# Tuning an antibody Fv against a TusA family sulfurtransferase

The starting design is an antibody Fv that sits across helices and loops of a TusA family sulfurtransferase from Alphaproteobacteria.

Target: MTNAITIDTRGLSCPLPVLLAKKQLRAIAPGALVRILATDPLAPEDFRDFCRVSGCVWVGSREAKDGALEITIRQAEA

Starting design: VH: QVQLVQSGAEVKKPGASVKVSCKASGYTFTSNFINWMRQAPGQGLEWMGWIYPRHGRTKYADKFQGRVTFTLDTSISTAYMELSRLRSDDTAVYYCARIHIDSLSLDYWGQGTLVTVSS VL: DVVMTQSPLSLPVTLGQPASISCRSSQSLEPFLGDIFLHWYLQKPGQSPQLLIYKVSNRASGVPDRFSGSGSGTDFTLKISRVEAEDVGVYYCMQYDFDRSTFGQGTKLEIK

Computed backbone of the complex, before any changes:
């Protein structure tokens, strides 16, 4: 699949974005590209820590045109 | 093994400040919220607030807003609670506890720190 | 703030008999991904509180199966099927609403 799977955490504050993403990642194939939408400005720090602990791979983050954050990770290998 | 070890008992006069420490070990300090509670003699548990060591974000219970400050020294895995302008009704045992990231429950507690405020 | 109200506040029990403690919230506790963050703690005499039940009905590690929790919405219950001497102490419910936490007043369990 060339398109990233999207997990929408907009409107959620720490620690809820990571908690939601962690639950949804259970259904996402190893190595898949995952795009996380967030509005908590500290979400990128939380997801970097999540990647370090979970084995998911940090790809990057950017601010979208609408002011939301886009965080990109790759699901851990099995 | 997860442990939270608090500083020793304090005796203070009204108007002073107290700073209680909570040293964590056995887990990654930055991964879990630290909550602060107190318990006046013969009374129930009262939530004071939390700090997230990852990025220092805090929440204070309304009752303590403006008098309490939570801080960290991540180099020694230690959280601090400072309560200012002490009154006699601040006499209590103060606890730190960590939140389990998945259950959001207080799964490990410090041993407690008695703070006595006497006029 | 969400107010947690426990009843009874004092609970004398004969050894071997069941006990039940109620915790009521001032507003419905909203699930997050199917979980309700309502927890129970036991504070034995002279000790720090310890986690007993998390997320309504899950026993913490080392907690005997005579302890069970249930409830939803505004009404939650902790049950002890057969009270033992080691169960003496004060039981607290606590909720987390994704911002703040609040404790119930506590229920003191004593052996008569």
């Amino acid at each position: 699949m060339t398109n990233a799977i999207t997990i929408d955490t907009r409107g959620l504050s720490c620690p809820l974005p990571v908690l939601l993403a962690k639950k949804q990642l259970r259904a996402i194939a190893p190595g898949a590209l995952v795009r996380i939408l967030a509005t908590d400005p500290l979400a990128p720090e939380d997801f970097r820590d999540f990647c370090r602990v979970s084995g998911c791979v940090w790809v990057g983050s950017r601010e979208a045109k609408d002011g939301a954050l886009e965080i990109t990770i790759r699901q851990a290998e099995a | 093994q997860v442990q939270l070890v608090q500083s020793g008992a304090e005796v203070k006069k009204p108007g002073a400040s107290v700073k209680v420490s909570c040293k964590a070990s056995g887990y990654t300090f930055t991964s879990n919220f630290i909550n602060w509670m107190r318990q006046a003699p013969g009374q129930g548990l009262e939530w004071m607030g939390w700090i997230y060591p990852r990025h220092g974000r805090t929440k204070y219970a309304d009752k303590f807003q403006g008098r309490v400050t939570f801080t960290l020294d991540t180099s020694i895995s230690t959280a601090y609670m400072e309560l200012s302008r002490l009154r006699s009704d601040d006499t209590a045992v103060y606890y730190c506890a960590r939140i389990h990231i998945d259950s959001l429950s207080l799964d490990y507690w410090g041993q407690g720190t008695l703070v006595t405020v006497s006029s | 703030d969400v107010v947690m109200t426990q009843s009874p506040l004092s609970l004398p029990v004969t050894l071997g008999q069941p006990a039940s403690i109620s915790c009521r919230s001032s507003q419905s506790l909203e699930p997050f991904l199917g979980d309700i963050f309502l927890h129970w703690y036991l504070q034995k005499p002279g000790q720090s509180p310890q986690l007993l039940i998390y997320k309504v009905s899950n026993r913490a590690s080392g907690v005997p199966d005579r302890f069970s929790g249930s409830g939803s919405g505004t009404d939650f219950t902790l049950k002890i099927s057969r009270v033992e001497a080691e169960d003496v102490g004060v039981y607290y419910c606590m909720q987390y609403d994704f911002d703040r936490s609040t404790f119930g007043q506590g229920t003191k369990l004593e052996i008569k």

Numbering is sequential along each chain, rather than by an antibody scheme. VH Tyr52, Arg54, His55 and Arg57 face the target's acidic stretch from Asp40 to Asp49, while VH Phe33 covers target Cys14 and Pro15. VL Phe32, Leu33 and Phe98 rest on a patch of target leucines. VH Asp102 and VL Asp35 pair with target Lys22 and Lys23, respectively.

All structures and binding outcomes here are computed predictions, untested by experiment.

## Mutant 1

Q: What does VL R100Q do?

A: Predicted binding is about the same, so the swap is set aside. Neither side chain holds a steady contact with the target. Elsewhere, VL Phe98 reaches target Pro15, while VH Phe33 loses target Cys14.

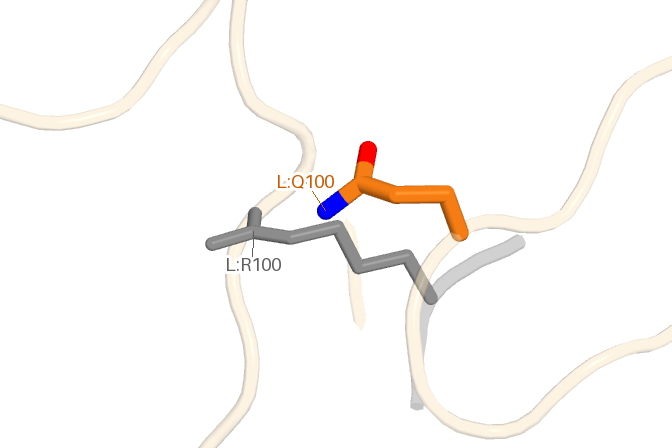
VL R100Q is shown with the old side chain gray and the new one orange; target residues, otherwise blue, are too distant to draw. These views use one predicted model apiece and draw its polar contacts as dashes; the text follows the consensus of the predictions, so the two can differ.

## Mutant 2

Q: How do VH R54K and I99L fare together?

A: Predicted binding is stronger, and this becomes the working design. VH Arg54 lay against target Glu45 and Asp49; lysine keeps the Glu45 contact and forms salt bridges with Asp46 and Asp49. VH position 99 makes no steady contact either way, though VH Ile101 now meets target Pro15. Charge pairing plausibly helps, but neither swap is tested alone.

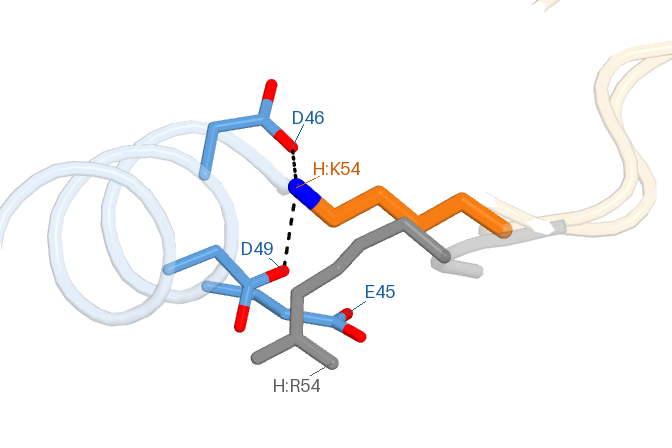
VH R54K with target Glu45, Asp46 and Asp49.

## Mutant 3

Q: What follows from VH K54R and H100N with VL L33I?

A: A predicted loss, leaving the working design unchanged. VH Arg54 keeps both salt bridges but leaves target Glu45. VL Ile33 still touches target Leu20 and Lys23, but its backbone no longer hydrogen-bonds to Lys23. VH position 100 has no steady partner before or after. Either lost contact may matter, despite a gained salt bridge from VL Asp35 to target Lys23.

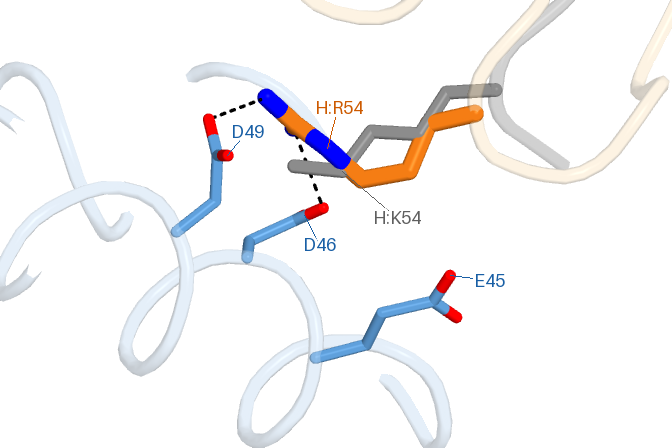
VH K54R with target Glu45, Asp46 and Asp49.

## Mutant 4

Q: What about VH Y52A and H55M?

A: The mutant is far less likely to bind, by the model, and is dropped. In the working design, VH Tyr52 rests on target Cys14, while VH His55 touches Leu42 and Glu45 and hydrogen-bonds to Asp46. Alanine lacks the ring and methionine cannot donate that bond, but these explanations are tentative because the mutant cannot be placed reliably.

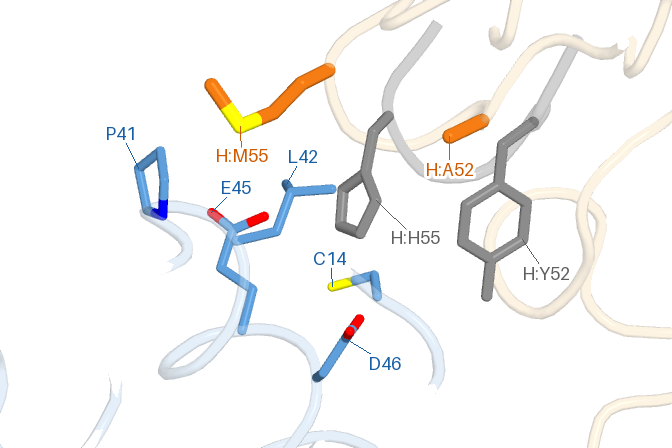
VH Y52A and H55M with target Cys14, Leu42, Glu45 and Asp46.

## Mutant 5

Q: How does VH K54R do alongside VH L99G?

A: It underperforms in silico, so VH Lys54 and Leu99 stay. The arginine bridges to target Asp49 but gives up Glu45 and Asp46, and approaches the target's own Arg52. Repulsion between like charges may contribute. Glycine, like the leucine before it, makes no steady contact, though it could loosen the loop.

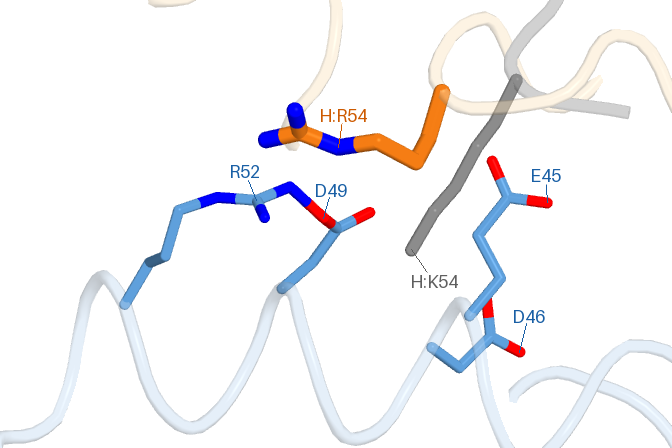
VH K54R with target Glu45, Asp46, Asp49 and Arg52.

## Mutant 6

Q: What happens with VH Y52S, H55L and D102E?

A: Predicted binding is much weaker, and none is kept. No trustworthy arrangement of the complex emerges. Serine may be too small to cover target Cys14, and leucine cannot replace histidine's hydrogen bond to target Asp46. Glutamate retains the charge that paired with target Lys22, with a longer reach.

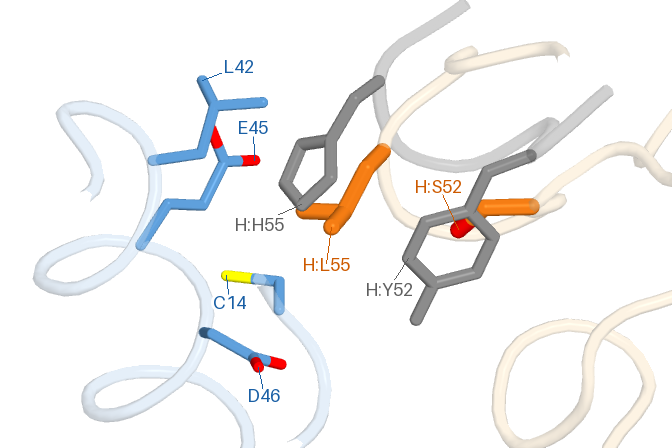
VH Y52S and H55L with target Cys14, Leu42, Glu45 and Asp46.

## Mutant 7

Q: What comes of VH H55R with VL F98P?

A: A large predicted loss, so the working design stands. VH Arg55 forms salt bridges with target Glu45, Asp46 and Asp49 but abandons Leu42. Meanwhile, VH Lys54 loses target Glu45 and Asp46, and VH Tyr52 loses Cys14. VL Pro98 keeps target Leu16 and adds Pro15. Despite further gains elsewhere, arginine may be displacing its neighbours, or proline may strain its loop.

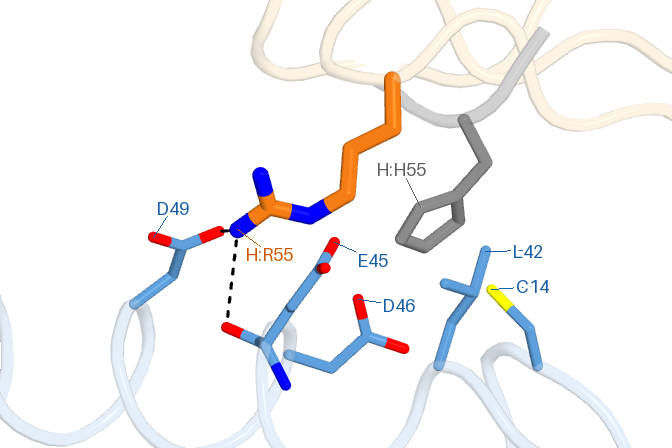
VH H55R with target Cys14, Leu42, Glu45, Asp46 and Asp49.

## Mutant 8

Q: Where do VH Y52R and R57F lead?

A: The pair underperforms severely in silico and is discarded. Its position on the target is uncertain, so new contacts are unknown. Phenylalanine cannot reproduce the salt bridge from VH Arg57 to target Asp40, and the aromatic ring over target Cys14 is gone; either could matter.

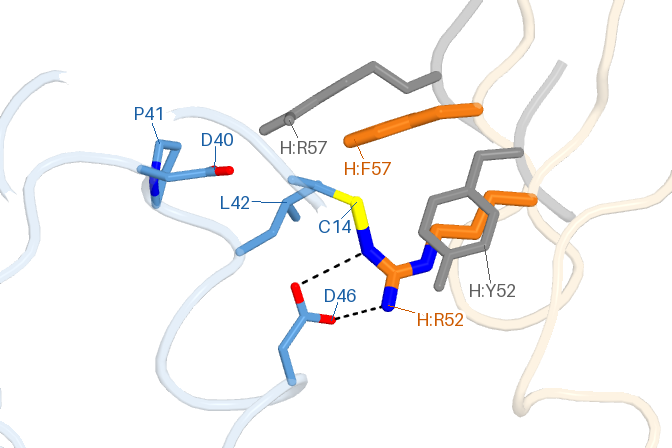
VH Y52R and R57F with target Cys14, Asp40, Leu42 and Asp46.

## Mutant 9

Q: How does VH S103L fare with VL L33D and F98I?

A: This is a predicted gain, and all three enter the working design. VL Asp33 preserves leucine's contacts with target Leu20 and Lys23, including the backbone hydrogen bond. VL Ile98 touches target Pro15, where phenylalanine touched Leu16. VH position 103 still makes no steady contact, but VH Leu104 now meets target Leu19, and VL Asp35 pairs with Lys23. Negative charge near that lysine and added nonpolar packing may both help.

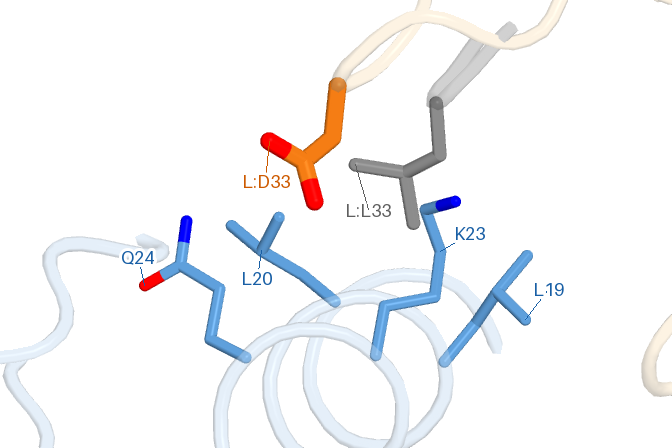
VL L33D with target Leu19, Leu20, Lys23 and Gln24.

## Mutant 10

Q: What do VH L104N and VL D33N do?

A: They make predicted binding far weaker and are not carried forward. VH Leu104 sat against target Leu19, whereas asparagine only grazes Leu19 and Pro15. VL Asn33 keeps its contacts and adds a hydrogen bond to the backbone of target Leu20. The cost may lie in lost hydrophobic packing, lost negative charge, or both.

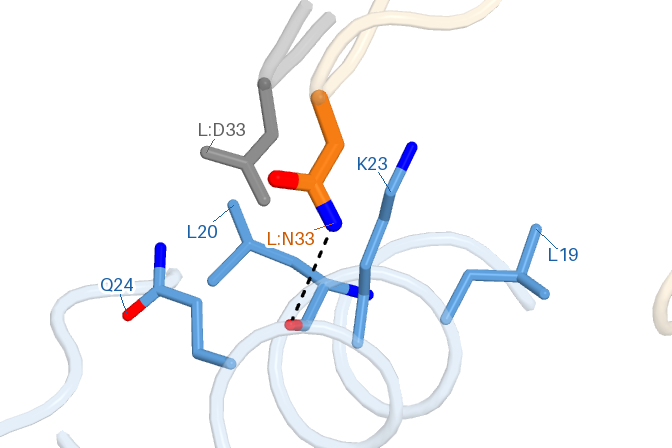
VL D33N with target Leu19, Leu20, Lys23 and Gln24.

## Mutant 11

Q: What about VH H100N and D102T plus VL I36T?

A: By the model, binding is much less likely, so the working design stays. VH Thr102 replaces the salt bridge to target Lys22 with a hydrogen bond, plausibly a poorer match for a charged partner. The other two positions have no steady target contact but could shape their loops. VL Asp33 gains a salt bridge to target Lys23, apparently without compensating.

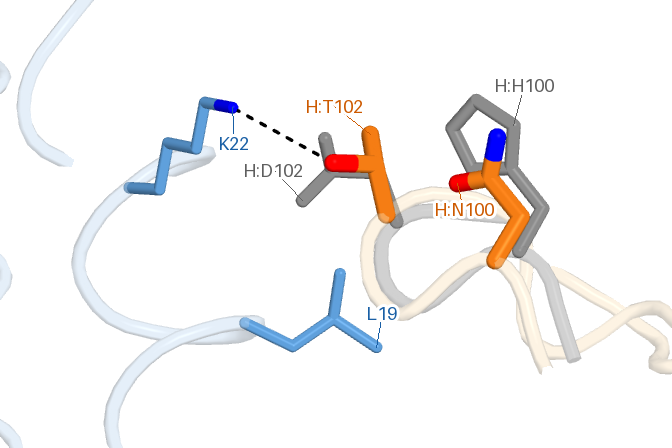
VH D102T and H100N with target Leu19 and Lys22.

## Mutant 12

Q: What does VH N32E do?

A: Predicted binding is essentially unchanged, and the swap is left out. Neither asparagine nor glutamate steadily engages the target, so the added charge seems to have no partner.

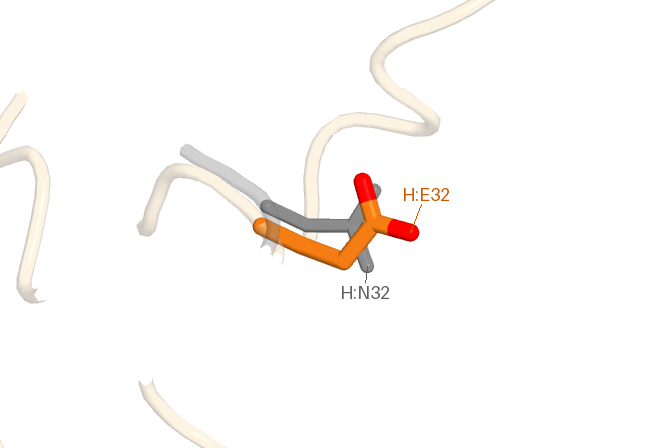
VH N32E, with no target residue near enough to draw.

## Mutant 13

Q: How does VL R100Q fare in the present working design?

A: It outperforms in silico and is adopted. Neither arginine nor glutamine has a steady target contact, although VL Phe32 now also touches target Lys23. The same swap was neutral in mutant 1, suggesting an indirect effect that depends on the surrounding sequence. The contacts do not reveal how.

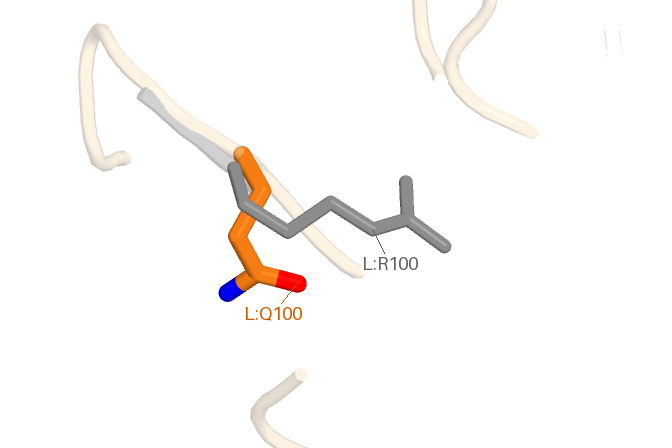
VL R100Q, with no target residue near enough to draw.

## Mutant 14

Q: What follows from VH I101W and L104V with VL F32T?

A: The predicted loss is large, and all three are dropped. Previously, VL Phe32 spanned target Leu12, Leu16, Leu19, Leu20 and Lys23, while VH Ile101 and Leu104 met Pro15 and Leu19. Threonine and valine may underfill these sites, and tryptophan may crowd its own, but the mutant's placement is too uncertain to tell.

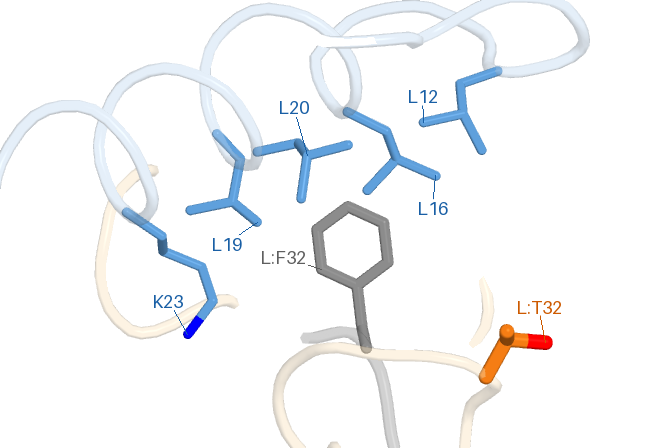
VL F32T, laid onto the working design's pose, with target Leu12, Leu16, Leu19, Leu20 and Lys23.

## Mutant 15

Q: What happens with VH N32E and F33M plus VL D33I?

A: Predicted binding is weaker, and the working design is retained. VH Met33 keeps target Pro15 but loses Cys14. VL Ile33 again lacks the backbone hydrogen bond to target Lys23. VH His55 also loses target Glu45, and VL Phe32 loses Lys23. VH Glu32 makes no steady contact and was neutral alone earlier, so the other swaps seem likelier causes.

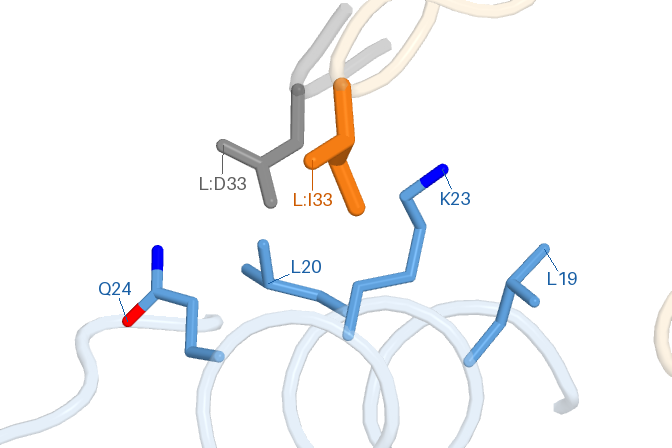
VL D33I with target Leu19, Leu20, Lys23 and Gln24.

## What this target wants

The best design is mutant 13, with far stronger predicted binding than the start and a confidently modelled interface. It carries VH R54K, I99L and S103L, and VL L33D, F98I and R100Q.

Final design: VH: QVQLVQSGAEVKKPGASVKVSCKASGYTFTSNFINWMRQAPGQGLEWMGWIYPKHGRTKYADKFQGRVTFTLDTSISTAYMELSRLRSDDTAVYYCARLHIDLLSLDYWGQGTLVTVSS VL: DVVMTQSPLSLPVTLGQPASISCRSSQSLEPFDGDIFLHWYLQKPGQSPQLLIYKVSNRASGVPDRFSGSGSGTDFTLKISRVEAEDVGVYYCMQYDIDQSTFGQGTKLEIK

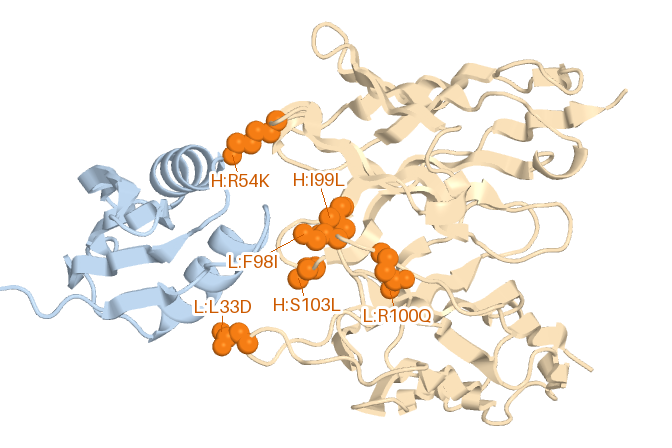
The whole final complex, with the target pale blue, the binder pale orange and side chains that differ from the start as orange spheres.

At the target's acidic stretch, the predictions favor positive VH Lys54 and Arg57 around a hydrogen-bonding VH His55. At target Lys22 and Lys23, they favor acidic VH Asp102, VL Asp33 and VL Asp35.

The target's nonpolar surface calls for aromatic VH Phe33 and Tyr52 around Cys14, aliphatic VH Ile101 and VL Ile98 at Pro15, VH Leu104 at Leu19, and the ring of VL Phe32 across the leucines. Away from direct contact, glutamine is preferred to arginine at VL position 100 in this setting.

The predictions disfavor mutants that remove those rings, shrink VH Leu104 or make it polar, neutralize VH Asp102, or put arginine at VH position 54 or 55 or isoleucine at VL position 33. These warnings come from combined swaps, so each residue's share remains an inference.